A nanobody against HypA

The binder, a nanobody, covers a patch of the hydrogenase maturation factor HypA from Alteribacter where the end of a helix lies beside a beta strand and the loop that follows it. The structures and binding effects described here are computed, not measured.

Target: MHEWGLMQEIIRIVSEEAALSGIVEVTEIEIIAGEWCNVLPDALALAFDCIREEIRSGVITKSTVLVLRIEPALAKCRQCGHTFTPDYRLALCPSCGLAVAALISGETFRVNSFEGRDFNEN

Starting binder: QVQLQESGGGLVQAGGSLRLSCAASGGTSSIALMGWFRQAPGKEREFVAASVWNSGRLYYADSVRGRFTISRDNAKNTVYLEMNSLKPEDTAVYYCAASEKFTNRVYDESRWDFWGQGTQVTVSS

Folding the sequences together gives this model.
Amino acid sequence: MHEWGLMQEIIRIVSEEAALSGIVEVTEIEIIAGEWCNVLPDALALAFDCIREEIRSGVITKSTVLVLRIEPALAKCRQCGHTFTPDYRLALCPSCGLAVAALISGETFRVNSFEGRDFNEN
Amino acid sequence: QVQLQESGGGLVQAGGSLRLSCAASGGTSSIALMGWFRQAPGKEREFVAASVWNSGRLYYADSVRGRFTISRDNAKNTVYLEMNSLKPEDTAVYYCAASEKFTNRVYDESRWDFWGQGTQVTVSS
Repeated sequence: MHEWGLMQEIIRIVSEEAALSGIVEVTEIEIIAGEWCNVLPDALALAFDCIREEIRSGVITKSTVLVLRIEPALAKCRQCGHTFTPDYRLALCPSCGLAVAALISGETFRVNSFEGRDFNEN
Repeated sequence: QVQLQESGGGLVQAGGSLRLSCAASGGTSSIALMGWFRQAPGKEREFVAASVWNSGRLYYADSVRGRFTISRDNAKNTVYLEMNSLKPEDTAVYYCAASEKFTNRVYDESRWDFWGQGTQVTVSS
């Protein structure tokens, strides 16, 4: 599954950065995913849940939460400047009908942040 | 609740040095991150430096790297900002900030829970 491989890479990157900062437990991972970034949010969340249940060591624990922020897709017509929600055909402006629109949001995919603690509670 | 008090601001000539202090009180055992932001007239508040409280990992804005040093004294619950080779562009109100959780987005002011009232630093040419 595409989202499974992405989530494994996300966890690897966050774990490396957490270690460099002296973080012993990651409490939250925040991801921004655009509607058109070729990632299914539900599949990504499922991948996280499955990988979290299999983790045996490291800074990701069964208490670590995933926060997904969905970036809506927006397009803007280059001819008339109309901003609209694109469909699968992207190209058609609903105001003027011309196929000159450009996507202005909806393609982001990144780890926006993570949170953690730098001490163990015992 | 954590309270922060800055001191050490003032007027200094370009090329000079200044040391800011920020003392934390109330609930300080829960602090994970302490640092400094600044706001110049007509500009948005920007990140300057931060220290992860237990590990001591340090962060600096590119504009101050090599000139400013953040340090901490855990016994006094105090952080310091040693500012050297000061430039007129460093003129700003400097704010101490703290958070009860670590974030890797130290530059994002919305991730910080507690703020001091600020101290003015003015660098004359």

Numbering runs sequentially along each chain, not by an antibody scheme. Swaps are always in the binder, whose CDR2 loop starts against target L20, S21 and D118, with CDR3 along the strand from N112 to G116.

Q: Binder F102 in CDR3 rests on target S21, I23, F114 and G116, T103 grazes S113 and F114, and S30 in CDR1 has no steady contact. Would you expect S30G/F102W/T103S to help engage the target?

A: Yes, it should help, and this becomes the best design so far. W102 keeps the backbone hydrogen bond with target G116 and packs against S21, I23, F114 and E115. G30 brushes target F119, and S103 brushes F114 and E115. No single swap can be credited.

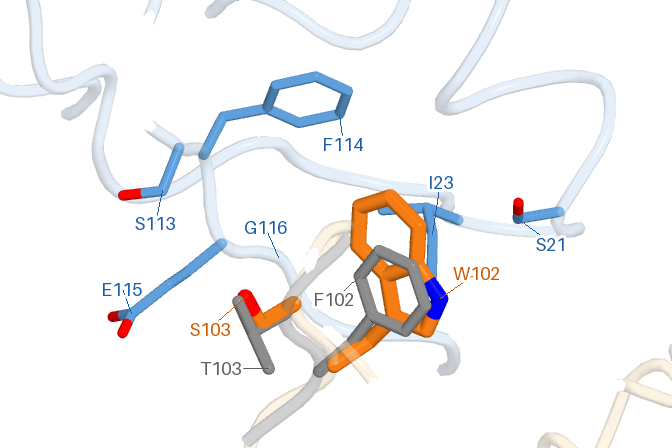
F102W/T103S near target S21, I23 and F114, with old side chains gray, new ones orange and target residues blue. The close-ups each come from a single predicted structure, whose polar contacts are dashed; the text goes by what most predictions agree on, which may be fewer bonds.

Q: Binder A32 in CDR1 lightly touches target D118. Is A32L good or bad for binding?

A: Bad, by prediction. L32 packs against target R117 and W102 gains A18, but binder V52, W53 and N54 each lose a contact with D118. The larger side chain may dislodge CDR2.

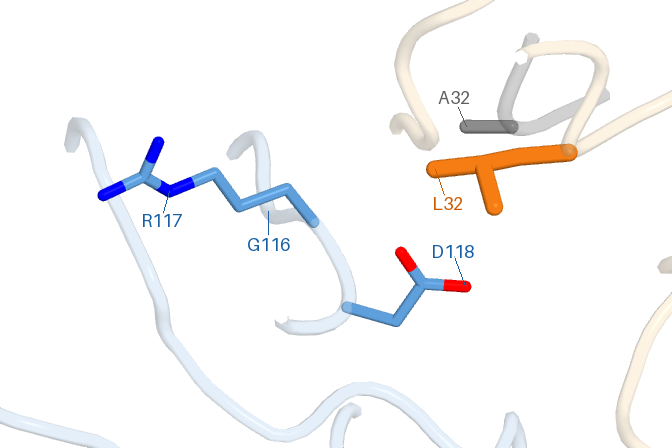
A32L beside target R117 and D118.

Q: Binder I31 and A32 graze target D118, while R57 in CDR2 packs against and hydrogen-bonds to S21. If I31V/A32G/R57K were built, would it beat the best design so far?

A: Probably not; it would fall short. K57 keeps the packing without the hydrogen bond, V31 loses contact, and G32 still grazes D118. Binder W53 also loses its backbone bond to D118. Either lost bond could contribute.

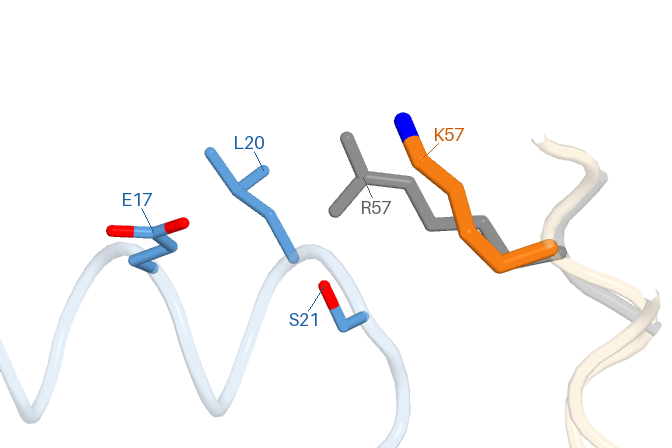
R57K near target E17, L20 and S21.

Q: Binder S55 in CDR2 hydrogen-bonds to the backbone of target S21. How does S55G alter recognition?

A: Predicted recognition worsens. G55 makes no steady contact, so the likely cost is the hydroxyl that tied CDR2 to the helix end.

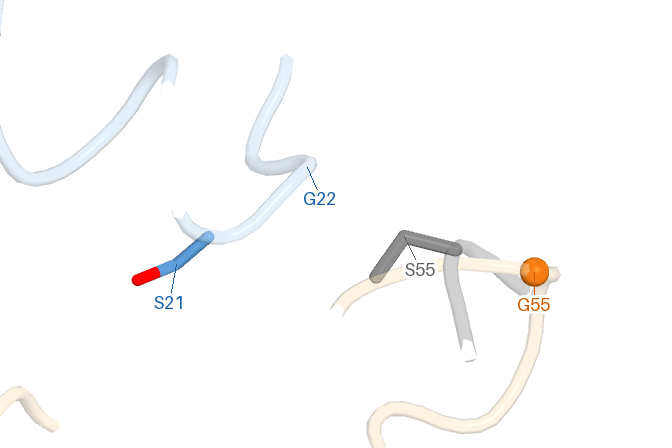
S55G beside target S21 and G22.

Q: Binder S29 and G56 have no steady contacts, the W53 backbone bonds to target D118, and W102 lies against S21, I23, F114 and E115. Would you expect S29F/W53R/G56P/W102F to help?

A: Yes, it should, and all four swaps carry forward. F29 packs against target F119, R53 forms a salt bridge with D118, P56 stays out of contact, and F102 keeps most of the tryptophan's contacts. Binder R57 gains a salt bridge with target E17 and S55 shifts its hydrogen bond to the L20 backbone, while V52 and N54 each lose a D118 contact. Charge pairing and aromatic packing plausibly help, though their shares are unknown.

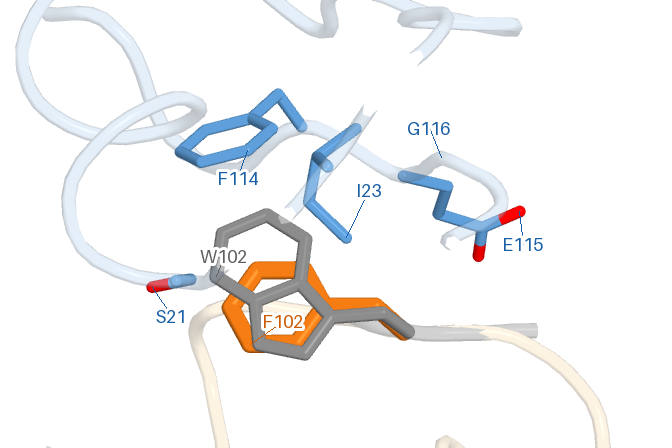
W102F among target S21, I23, F114 and G116.

Q: Binder R53 pairs with target D118, S103 brushes F114 and E115, and N104 in CDR3 packs on S113 and F114, bonding to the F114 backbone through both its main chain and its side chain. Is R53H/S103W/N104H good or bad?

A: Very bad, in the prediction, and no reliable binding arrangement emerges. Losing the charge or crowding the strand with rings could each be responsible.

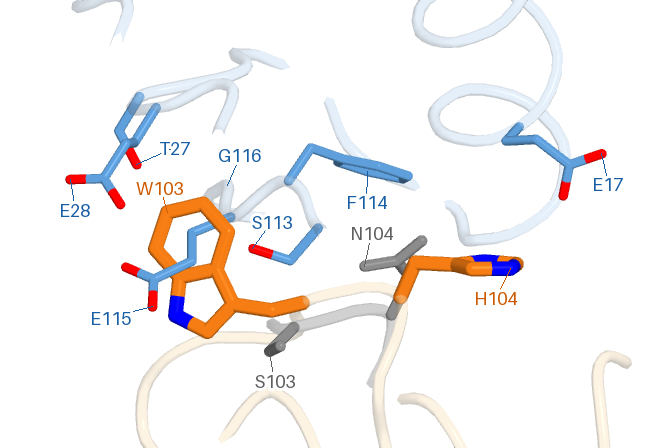
An overlay showing S103W/N104H near target S113, F114 and E115.

Q: Binder N104 has those two hydrogen bonds to target F114. Would N104L alone beat the best design so far?

A: Probably not; it would fall far short. The binder is modelled in a different position, with L104 against target D42, A45 and L46. Leucine is similar in size but has no side-chain amide, suggesting that this polar group helps hold CDR3 on the strand.

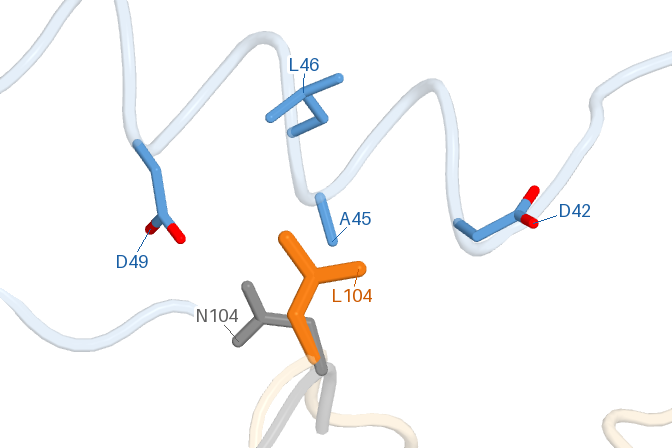
An overlay showing N104L near target D42, A45 and L46.

Q: Binder A32 still grazes target D118, now with F29 and R53 present. How does A32L alter recognition here?

A: Predicted recognition is about unchanged, so alanine stays. L32 packs against target D118, but binder F29 loses F119 and N54 loses its hydrogen bonds to D118. Gain and loss may cancel. A swap's effect can depend on its neighbours.

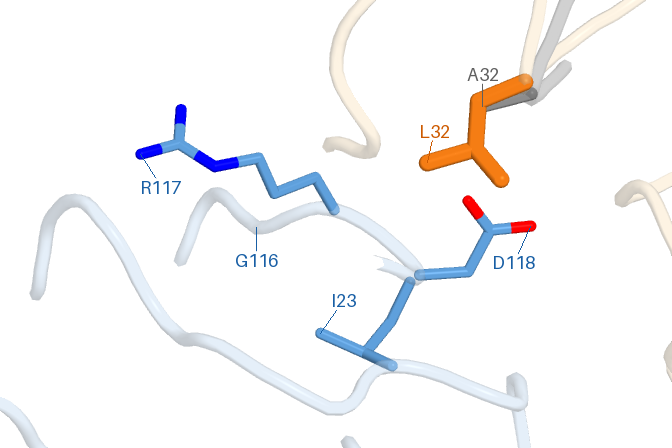
A32L near target I23, R117 and D118.

Q: Binder F102 packs against target S21, I23 and F114, with a backbone bond to G116. Would you expect F102G to help?

A: No, it should severely hinder engagement, and the model finds no convincing placement. The ring probably supplies nonpolar packing between helix and strand that glycine cannot.

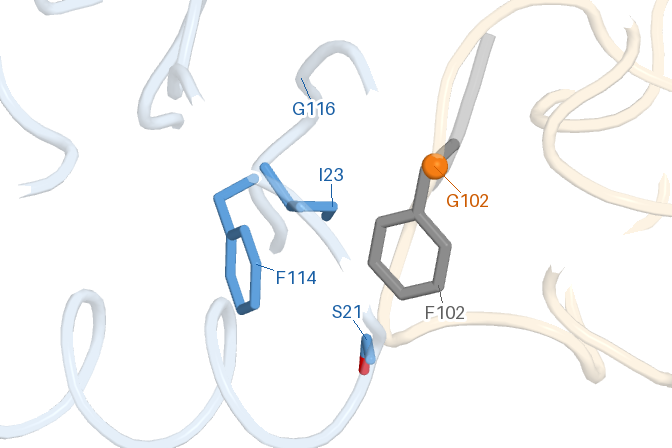
F102G among target S21, I23, F114 and G116.

Q: Binder N54 in CDR2 hydrogen-bonds to the backbone and side chain of target D118. Is N54K good or bad?

A: Good, by prediction, and it is kept. K54 retains the bond to the D118 backbone and packs against that residue. No salt bridge appears, but added positive charge near the aspartate may help.

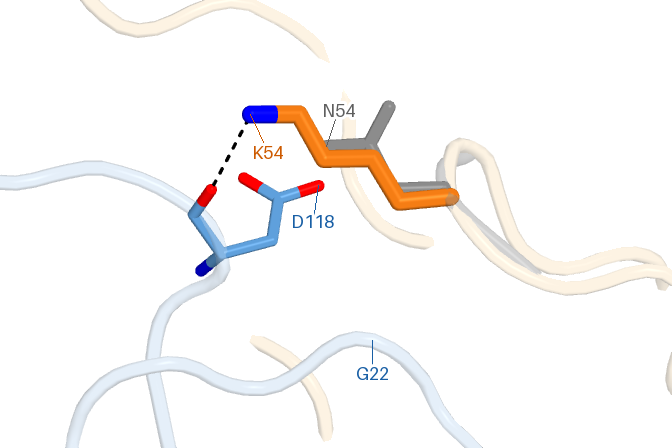
N54K near target G22 and D118.

Q: Binder A32 makes only glancing contact with target D118. If A32N were built, would it beat the best design so far?

A: Probably not; it would fall well short. N32 gains a hydrogen bond to D118, so the contacts do not explain the drop.

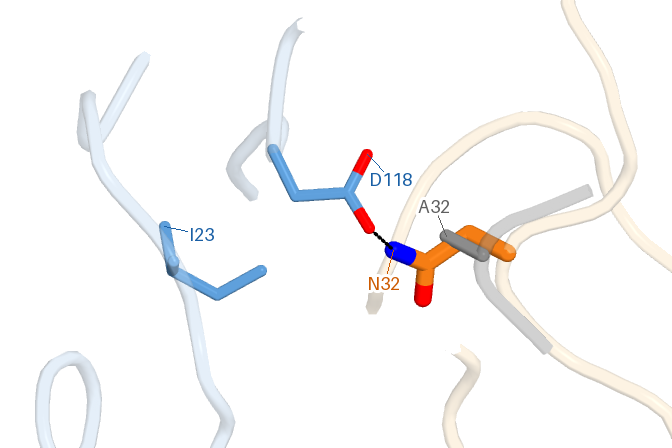
A32N near target I23 and D118.

Q: Binder F102 still sits against target S21, I23 and F114. How does F102G alter recognition with K54 in place?

A: Predicted recognition again worsens greatly, with no dependable pose. The lysine apparently cannot make up for the missing ring.

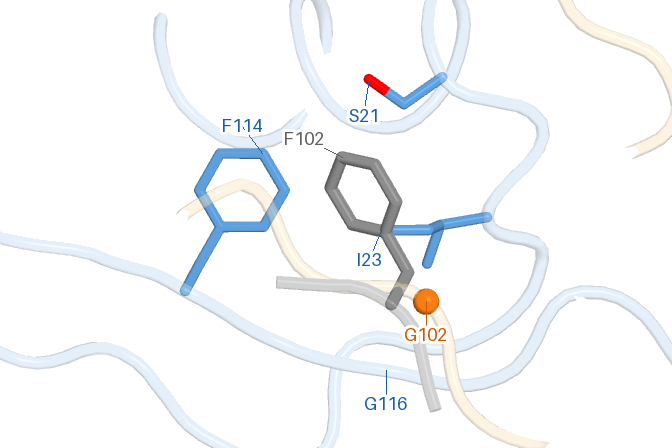
F102G in the K54 design, near target S21, I23 and F114.

Q: Binder F29 contacts target F119, R53 pairs with D118, S55 bonds to the L20 backbone, and N104 bonds to F114. Would you expect F29N/R53G/S55T/N104K to help?

A: No, it should hinder engagement greatly, and the binder cannot be placed with confidence. Four contacts are disturbed together, so blame cannot be assigned, though the result fits the other replacements of N104.

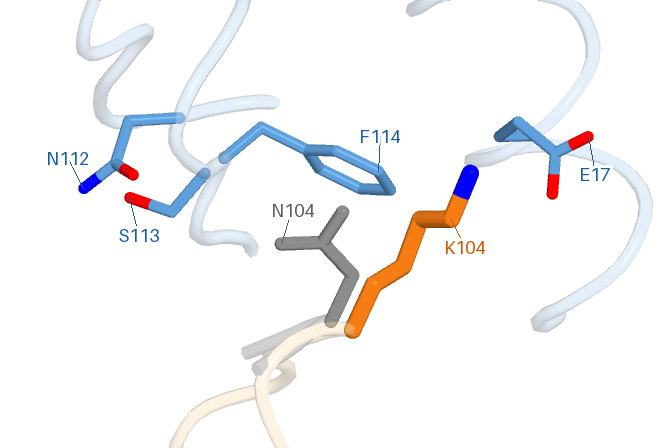
An overlay showing N104K near target N112, S113 and F114.

Q: Binder R111 in CDR3 forms salt bridges with target E30 and E115 and a hydrogen bond with S113. Is R111L good or bad?

A: Very bad, as computed, with no trustworthy pose. Leucine offers neither charge nor a side-chain donor, probably leaving the two glutamates without their partner.

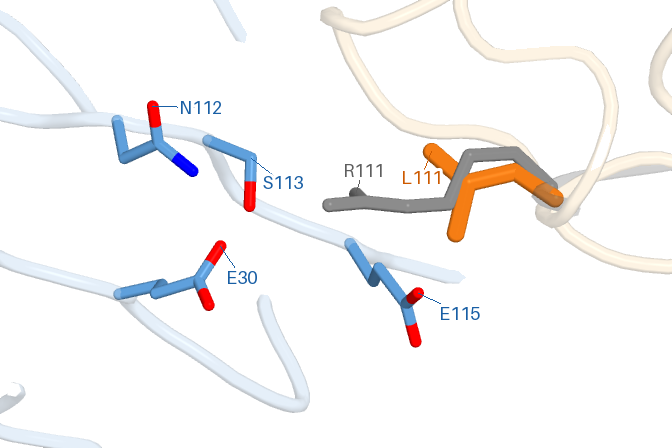
An overlay showing R111L near target E30, S113 and E115.

Q: Binder S55 bonds to the backbone of target L20 and packs against S21. If S55H were built, would it beat the best design so far?

A: Probably not; it would trail by a wide margin. H55 keeps the bond and packs against target L20, S21 and G22, but binder K54 loses D118 and R57 loses L20. The ring may push its CDR2 neighbours away.

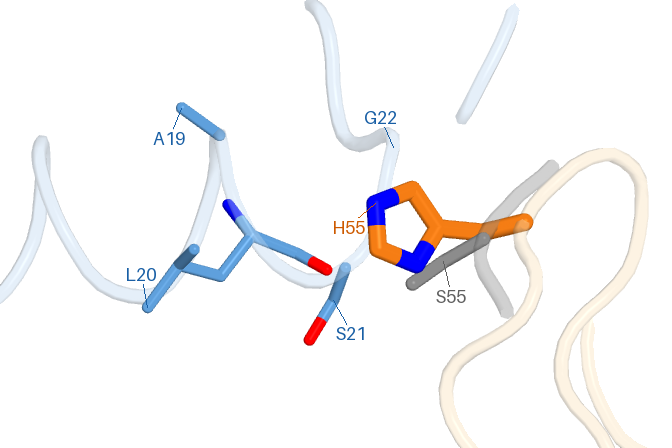
S55H beside target L20, S21 and G22.

Q: The ring of binder F102 meets target S21, I23 and F114. How does F102H alter recognition?

A: Predicted recognition worsens sharply, and no credible placement is found. Histidine is smaller and more polar than phenylalanine or tryptophan, which suggests the site needs hydrophobic bulk and not merely a ring.

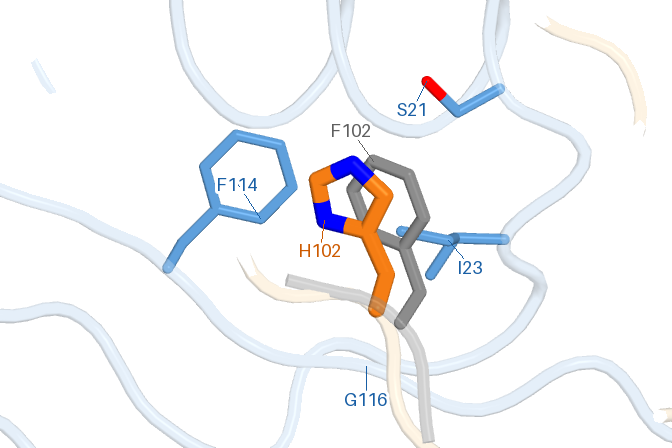
F102H among target S21, I23, F114 and G116.

Q: Binder R105 in CDR3 hydrogen-bonds to target N112 and packs against N112 and S113. Would you expect R105F to help?

A: No, it should hinder engagement badly, and the pose becomes uncertain. A rigid nonpolar ring probably suits this polar stretch less than a flexible hydrogen-bond donor does.

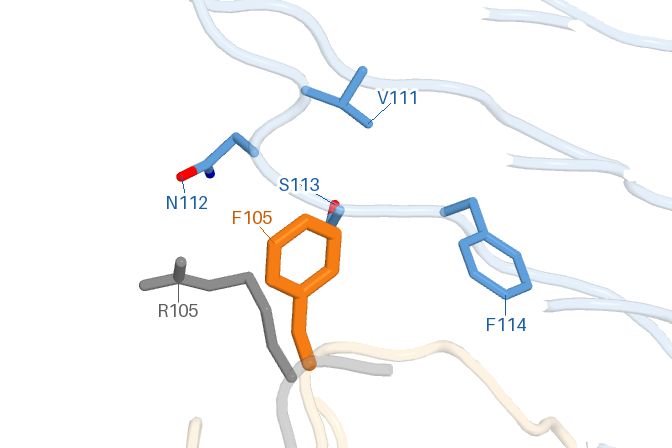
An overlay showing R105F near target N112 and S113.

The best design overall carries S29F/S30G/W53R/N54K/G56P/T103S, with position 102 back at phenylalanine. It is predicted to bind far better than the starting binder, although confidence in its interface is only moderate.

Final binder: QVQLQESGGGLVQAGGSLRLSCAASGGTFGIALMGWFRQAPGKEREFVAASVRKSPRLYYADSVRGRFTISRDNAKNTVYLEMNSLKPEDTAVYYCAASEKFSNRVYDESRWDFWGQGTQVTVSS

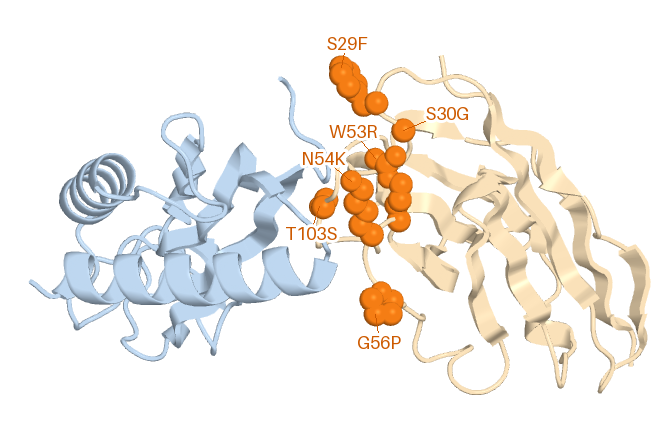
The final complex, with the target pale blue, the binder pale orange and side chains that differ from the start as orange spheres.

In CDR3, the predictions favor a large hydrophobic aromatic at binder 102 against target I23 and F114, asparagine at 104 for the F114 backbone, and arginines at 105 for N112 and at 111 for E30 and E115. In CDR2, they favor a small hydrogen-bonding serine at 55 by the helix end and lysine at 54 beside target D118. Binder R53 and R57, paired with target D118 and E17, and F29, against target F119, also belong to the favored interface, though none was tested alone.

The predictions argue against glycine or histidine at binder 55 or 102 and against nonpolar replacements at 104, 105 or 111, and they show no benefit from enlarging A32. On this surface, a new contact appears to be worth little if it costs the neighbouring residues theirs.